# Side-chain replacements in a minibinder against a winged helix protein

The starting design was a helical minibinder of 76 residues, modeled against a winged helix DNA-binding domain-containing protein from Streptosporangiaceae.

Starting design: MSVEELLEEASRPETEEEAHKRLRQYRRTLDEIISRWDRKDLETLTEALLRTENPKVFLYAAKFAGAYSYYIIDNQ

Target: MSGSVAHPRMGIDAVIHPPIRFSVIAILSRHRNFEFGKMCDAVGISAAVLSKHMTSLEAAGYIQVQKGYVGRRPRTWLSITAPGADAFERHTAALLAISRGPS

Backbone model:
């Protein structure tokens, strides 16, 4: 059905598709202002690895990064944006379509 | 281990710290775990991610749906 029916794979978001970025944005879809160190623990990755993937998500406009302090220690928090939430919904809808098959 | 066994295990009473530790251990054997799954298992994981009210099941679903969807779609 060329040209008139969108293929389910077309909804897969290249920014979200890598497993680490998928996990990060999925968690942020339910948790506001998630602390950086806790995200490292939740996903099971180092700070350096998370920072790299944050850069990709931020560049896409899918997350916001907020810096502040707890006492005199710098702290970073992550939150999903409206475009990020929309992209995640499209992506998971595409996953469901793919999992159910073209049949 | 099936997706259903994984999510059933996630729903058992335990602390979030215990759940995180178990997920780190699964990371070492991830390829073995997901190698036996099929497309319906992706549906099960994605539905759990979207609908569960259990925060531990949610965490498991988020990590495994990301890993498995990448495996079956692009990492062939």
């Amino acid at each position: 059905m060329s040209g008139s029916v969108a293929h389910p794979r077309m909804g897969i978001d290249a920014v979200i598709h890598p497993p680490i970025r998928f996990s990060v944005i999925a968690i942020l879809s339910r948790h506001r202002n998630f602390e950086f160190g806790k995200m490292c623990d939740a996903v099971g990755i180092s700070a350096a690895v998370l920072s790299k993937h944050m850069t990709s998500l931020e560049a896409a406009g899918y997350i916001q990064v907020q810096k502040g302090y707890v006492g005199r220690r710098p702290r970073t928090w992550l939150s999903i944006t409206a475009p990020g939430a929309d992209a995640f919904e499209r992506h998971t809808a595409a996953l469901l379509a793919i999992s159910r098959g073209p049949s | 281990m099936s997706v259903e066994e994984l999510l059933e295990e996630a729903s058992r009473p335990e602390t979030e710290e215990e759940a995180h530790k178990r997920l780190r251990q699964y990371r070492r054997t991830l390829d073995e775990i997901i190698s036996r799954w099929d497309r319906k298992d992706l549906e099960t994981l994605t539905e759990a991610l979207l609908r569960t009210e259990n925060p531990k099941v949610f965490l498991y679903a988020a990590k495994f749906a990301g890993a498995y969807s990448y495996y079956i779609i692009d990492n062939q």

All structures and effects on binding were computed, and none was tested by experiment.

Binder helix 3 laid L42, T46 and L50 along the target helix bearing T92, L96 and S99, while binder E43 and E47 formed salt bridges with target R100. On helix 4, F58 met target A26, I27 and R30, and Y70, I73 and D74 gathered around target H17. Helix 2 reached target A42 and G44.

Each mutant was made from, and compared with, the best design so far, termed the incumbent. Residues below belong to the binder unless assigned to the target.

## 1. E43→Q and G66→F

Together, E43→Q and G66→F greatly reduced predicted binding. The mutant could not be placed reliably on the target. Glutamine removed a charge paired with target R100, and phenylalanine may have crowded target H17, P19 and F22, which glycine had only grazed. Neither effect was isolated.

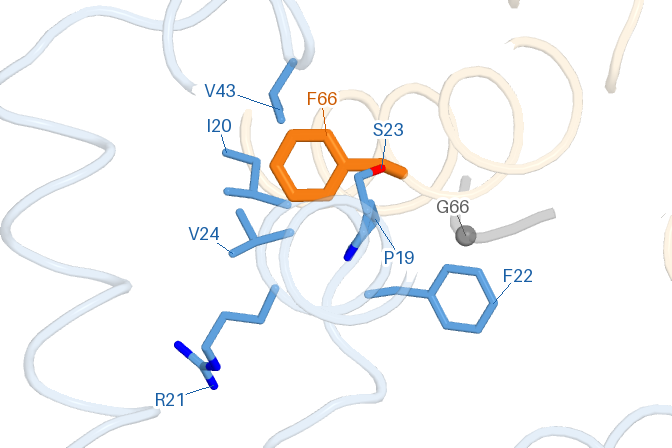
G66→F overlaid on the incumbent's pose near target P19, F22 and S23, with the old side chain gray, the new one orange and target residues blue. These views use one predicted model apiece and draw its polar contacts as dashes; the description keeps to bonds found in a majority of the models.

## 2. D74→Y

D74→Y gave a poorer predicted binder. The aspartate on helix 4 had formed a salt bridge with target R9 and a hydrogen bond with target H17. Tyrosine merely rested against that histidine, apparently an inadequate exchange for the polar interactions.

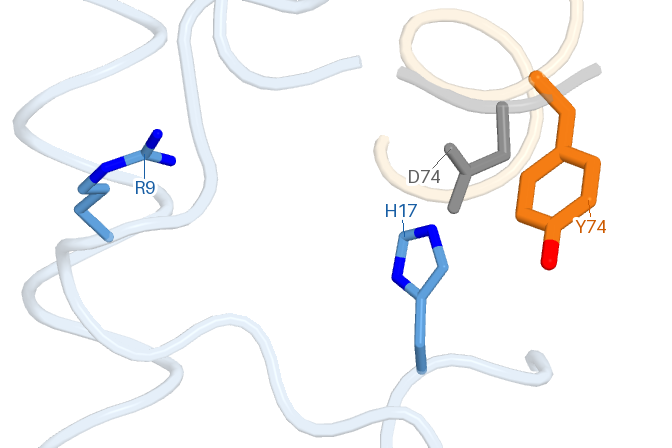
D74→Y beside target R9 and H17.

## 3. Y70→L and D74→S

The calculation strongly disfavored Y70→L with D74→S, and no dependable pose emerged. Leucine lacked the ring that had covered target H17, P18 and P19, and serine lacked the charge to pair with target R9. Either loss could have loosened this end of helix 4.

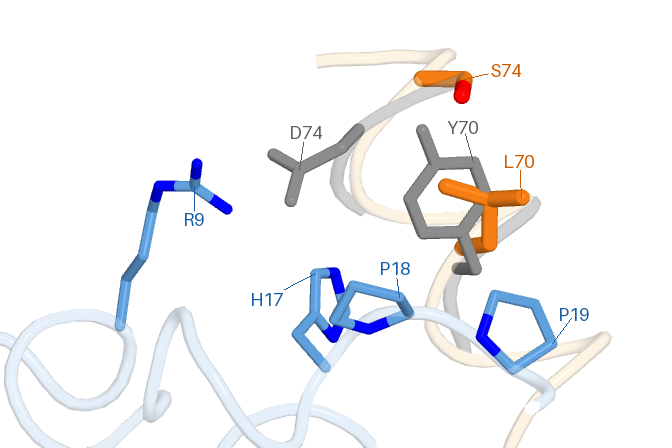
Y70→L and D74→S overlaid on the incumbent's pose, with target R9, H17, P18 and P19.

## 4. T52→E and Y70→H

Predicted binding fell sharply with T52→E and Y70→H. Loop position 52 lost its backbone hydrogen bond to target R30. Histidine touched target R9 and hydrogen-bonded to target H17 but left the prolines that tyrosine had covered. The binder shifted, separating L49 from target F22, although neither replacement could be blamed individually.

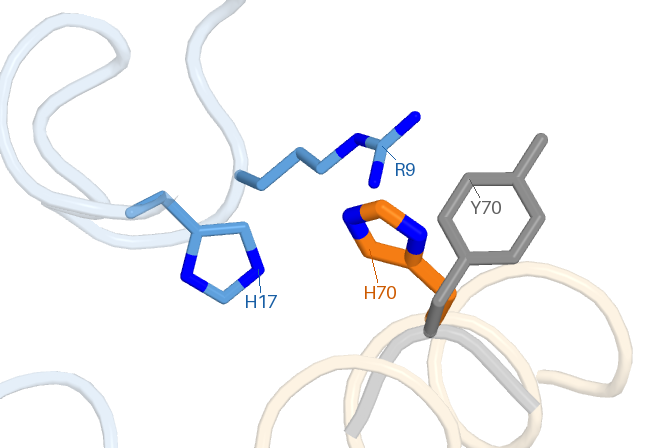
Y70→H near target R9 and H17, with the incumbent overlaid on the new pose.

## 5. T46→L

T46→L left predicted binding essentially unchanged and was not retained. On helix 3, leucine kept threonine's contact with target L96 and also reached target L95, but L50 parted from target T92. The hydrophobic gain and the nearby loss may have canceled.

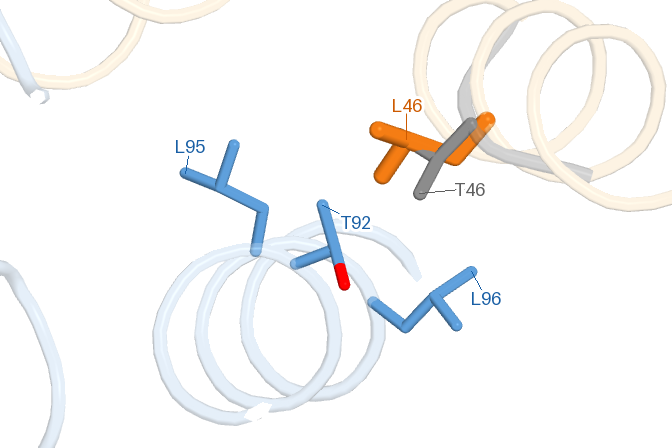
T46→L facing target T92, L95 and L96.

## 6. E43→T

E43→T made little difference to predicted binding, so the incumbent stood. Threonine stayed against target R100 and traded the salt bridge for a hydrogen bond to target S99. This charge on helix 3 thus seemed dispensable, perhaps because E47 also paired with the arginine.

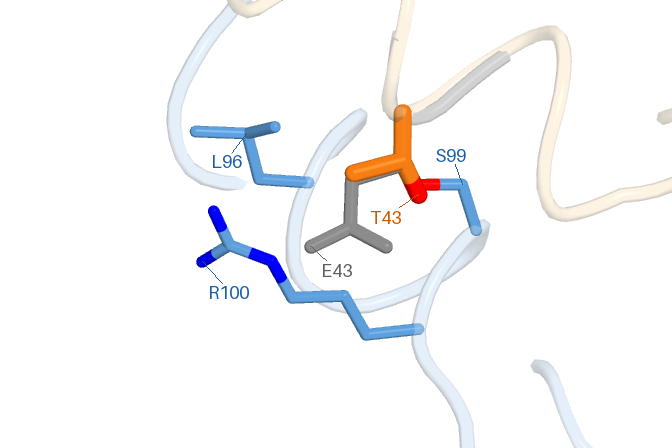
E43→T with target L96, S99 and R100.

## 7. D74→I

D74→I produced a much poorer predicted binder. The links to target R9 and H17 disappeared, and isoleucine found no lasting contact. Tyrosine, which had at least touched the histidine, had cost less, but both results suggested that this polar site suited a carboxylate.

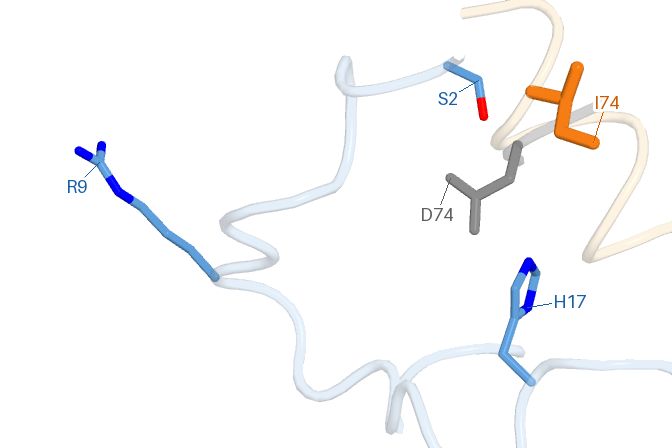
D74→I near target S2, R9 and H17.

## 8. I73→S

I73→S was strongly disfavored by the calculation. Isoleucine had nestled among target I12, H17 and I98, whereas the small, polar serine only brushed the histidine. Lost hydrophobic burial was the likely cause, and a new contact between L59 and target I27 did not compensate.

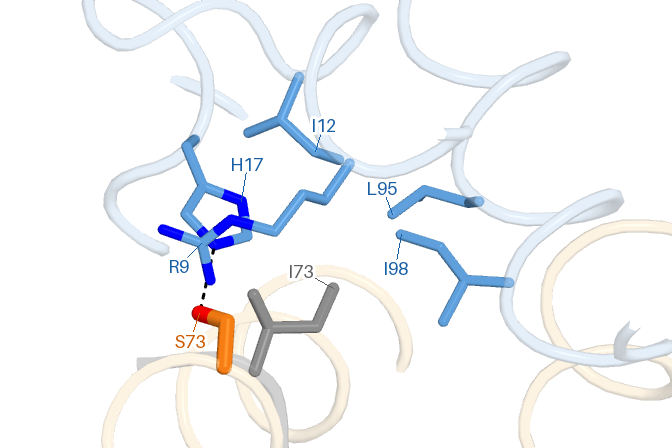
I73→S among target R9, I12, H17, L95 and I98.

## 9. R39→Y and G66→Y

Combining R39→Y with G66→Y severely reduced predicted binding and yielded no credible placement. R39 had leaned on target S99, while G66 lay close to target P19 and F22. An aromatic ring at position 66 may again have lacked room, but the accompanying replacement left this uncertain.

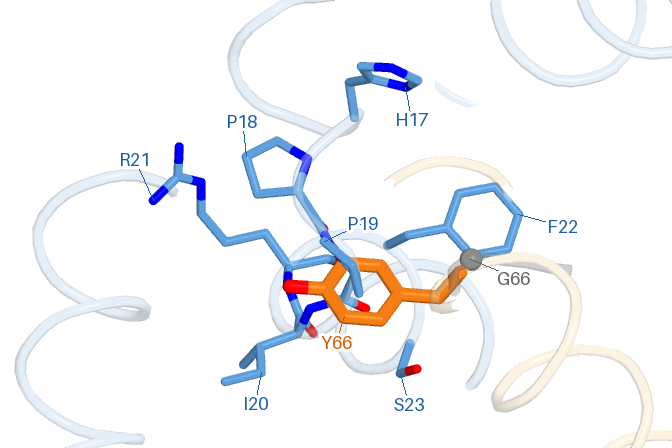
G66→Y overlaid on the incumbent's pose, alongside target H17 through S23.

## 10. R51→W and A65→I

The mutant carrying R51→W and A65→I was a far poorer predicted binder. Position 51 remained at the fringe of target R30, position 65 still met target F22, and L50 lost target T92. These modest changes did not explain so large a decline, though branched isoleucine may have fitted alanine's space badly.

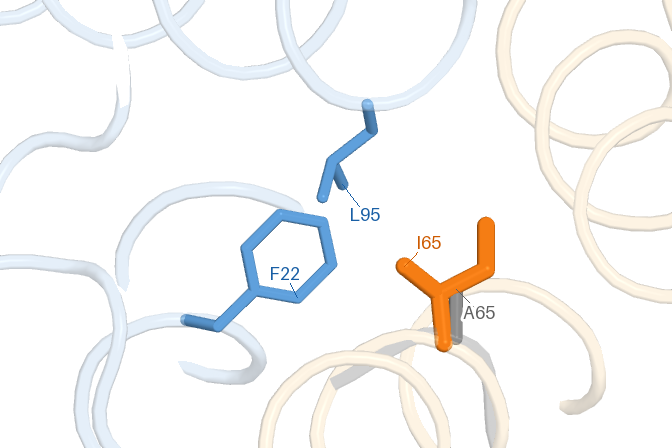
A65→I beside target F22 and L95.

## 11. R39→G

R39→G reduced predicted binding markedly. Contact with target S99 nearly vanished, and the binder moved on the target. Glycine removed the long side chain and may also have made helix 3 more flexible.

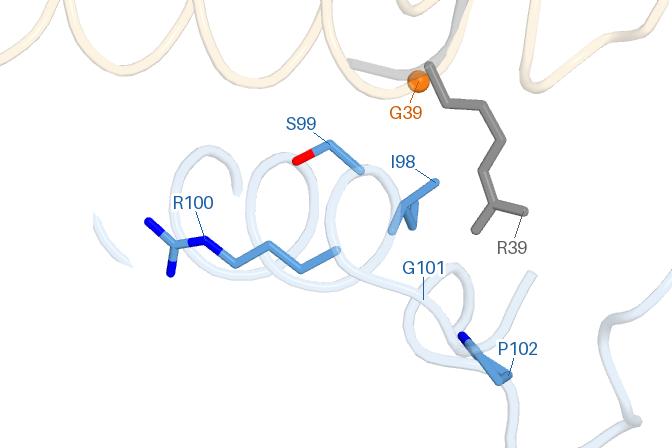
R39→G opposite target I98 through P102.

## 12. R51→Q

With R51→Q, predicted binding was about the same, and the starting design remained the incumbent. Both side chains only skimmed target R30, so the positive charge at this helix 3 position probably mattered little.

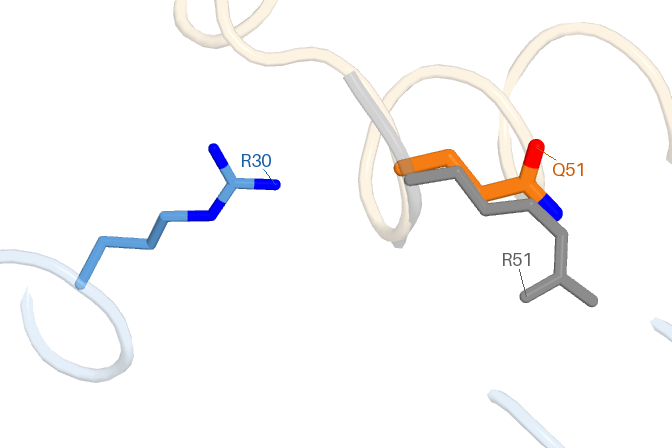
R51→Q near target R30.

## 13. R39→Y and Y70→I

R39→Y with Y70→I was heavily disfavored by the calculation, which gave no trustworthy pose. Isoleucine could not offer tyrosine's flat face to target H17, P18 and P19, but disturbance of R39's contact with target S99 was also a possible cause.

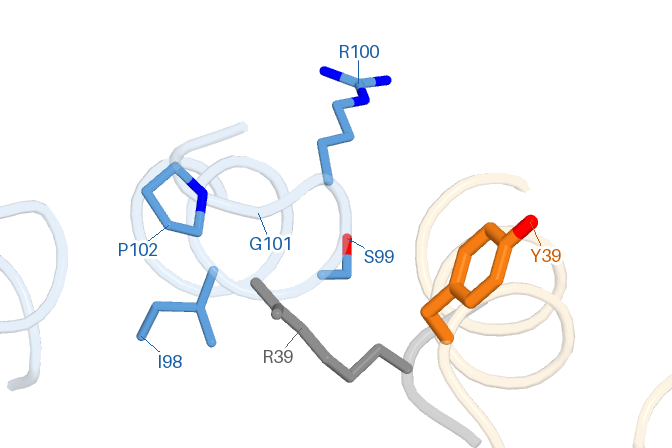
R39→Y overlaid on the incumbent's pose, with target I98 through P102.

## 14. R39→K and K63→Y

R39→K and K63→Y improved predicted binding, and this mutant became the incumbent. Lysine preserved the contact with target S99 and added a hydrogen bond to the backbone of target G101, a role suited to its flexible chain and terminal amine.

On helix 4, K63 had hydrogen-bonded to the backbone of target V43. Tyrosine only lightly touched target S23, but R27 now bonded to that valine's backbone. The benefit could have come from either replacement or both.

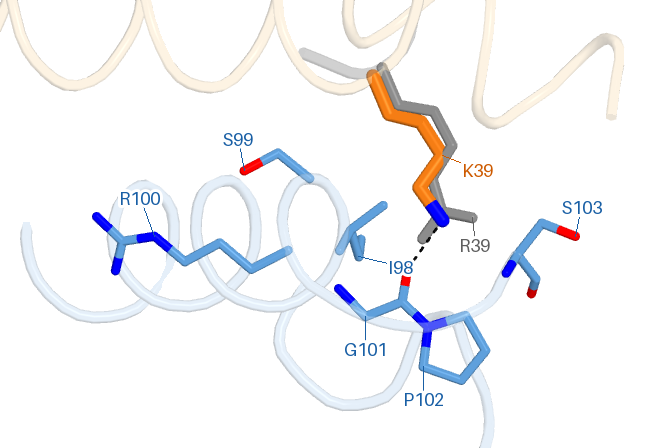
R39→K alongside target I98 through S103.

## 15. H20→Y

H20→Y gave a better predicted binder and was carried forward with K39 and Y63. In the preceding incumbent, this helix 2 histidine had scarcely reached target D41 and A42. The larger tyrosine settled against that alanine, and R24 gained a hydrogen bond to the backbone of target D41.

Closer seating of helix 2 apparently outweighed the loss of L49's backbone hydrogen bond to target R30 and of the contacts from F58 to target I27 and from A65 to target F22.

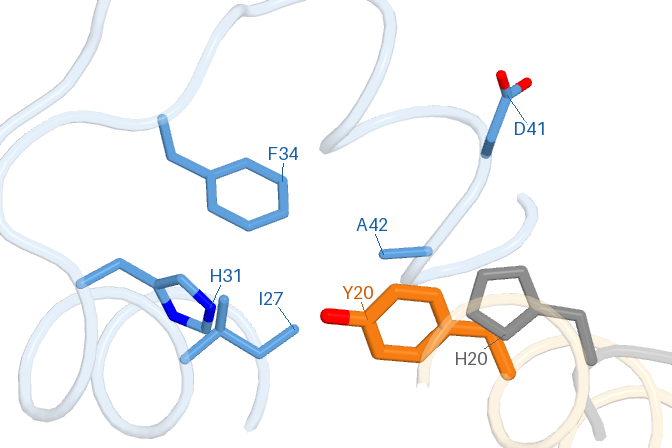
H20→Y with target I27, H31, F34, D41 and A42.

## 16. A67→K

A67→K reduced predicted binding relative to the new incumbent. Lysine on helix 4 pressed against target P19, which alanine had hardly touched. Several earlier contacts returned, but R24 lost its bond to target D41, and both R24 and R27 lost packing against target G44. The added bulk may have unsettled helix 2.

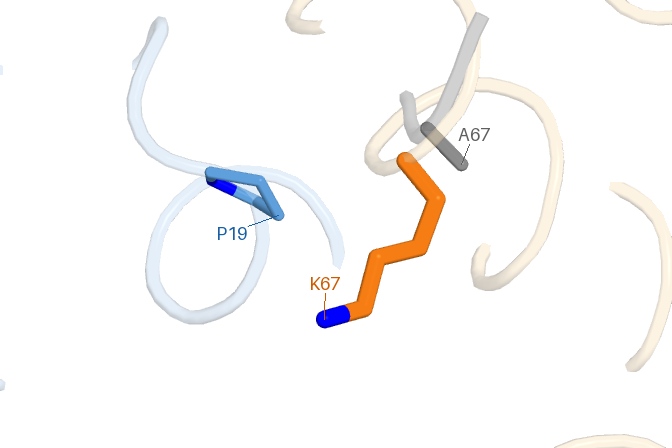
A67→K beside target P19.

## 17. L49→V and Y70→Q

The calculation strongly disfavored L49→V with Y70→Q. The shorter valine kept target F22 and regained the backbone hydrogen bond to target R30, but no longer reached target T92. Glutamine retained target H17 while losing target P18 and P19, and S69 left target L95. Reduced nonpolar coverage at either replaced position could account for the decline.

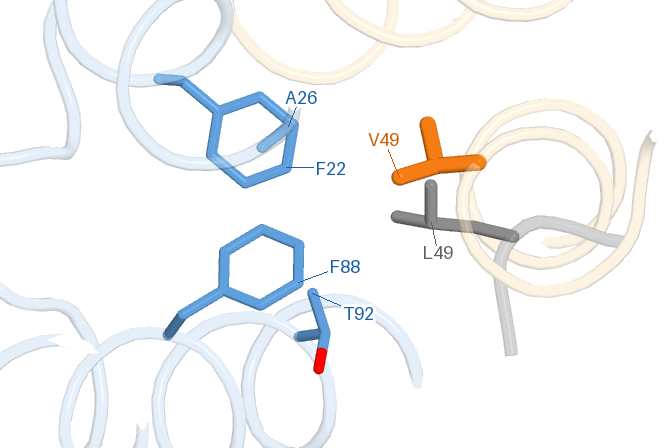
L49→V among target F22, A26, F88 and T92.

## 18. A67→P

A67→P was a poorer predicted binder than the incumbent. Proline made fuller contact with target P19 than alanine had, but K39 lost its hydrogen bond to the backbone of target P102 and its contact with target S103. Proline may have strained helix 4; as with lysine, a local gain came with losses elsewhere.

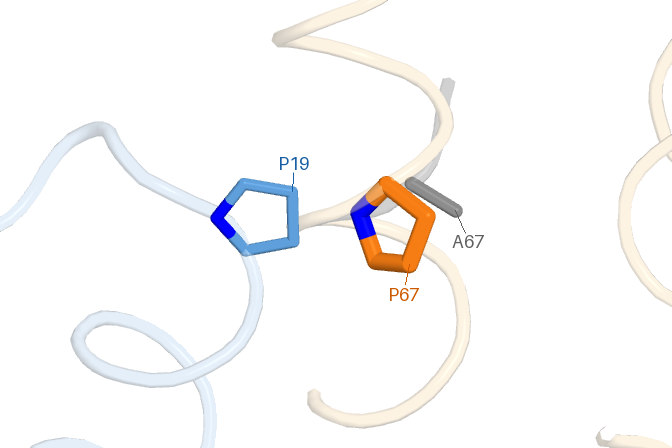
A67→P beside target P19.

## The resulting design and the target's preferences

The best design combined H20→Y, R39→K and K63→Y. It was a far better predicted binder than the start, with a confidently modeled interface.

Final design: MSVEELLEEASRPETEEEAYKRLRQYRRTLDEIISRWDKKDLETLTEALLRTENPKVFLYAAYFAGAYSYYIIDNQ

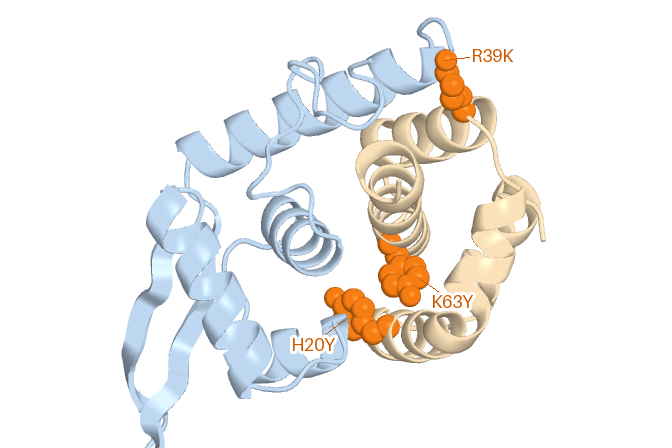
The final complex, with the target pale blue, the binder pale orange and the side chains from H20→Y, R39→K and K63→Y as orange spheres.

On helix 4, the predictions favored a hydrophobic I73 against target I12 and H17 and an acidic D74 opposite target R9, both supported by single replacements. They also pointed to tyrosine at position 70 over target H17, P18 and P19, although it was never replaced alone. F58 supplied an aromatic contact with target A26 and R30.

On helix 3, the favored arrangement placed the uncharged L42, T46, L49 and L50 along the target helix from T92 to S99, with acidic E47 opposite target R100. A long, basic residue suited position 39, where lysine reached the backbone of target G101 and P102, though its benefit was seen only together with Y63. On helix 2, tyrosine was favored at position 20 against target A42, with R24 and R27 donating hydrogen bonds to the nearby target backbone.

E43→T, T46→L and R51→Q were tolerated. The predictions argued against glycine at 39, serine at 73, tyrosine or isoleucine at 74, and lysine or proline at 67. Larger residues at 65 and 66 also appeared best avoided, on the weaker evidence of paired replacements.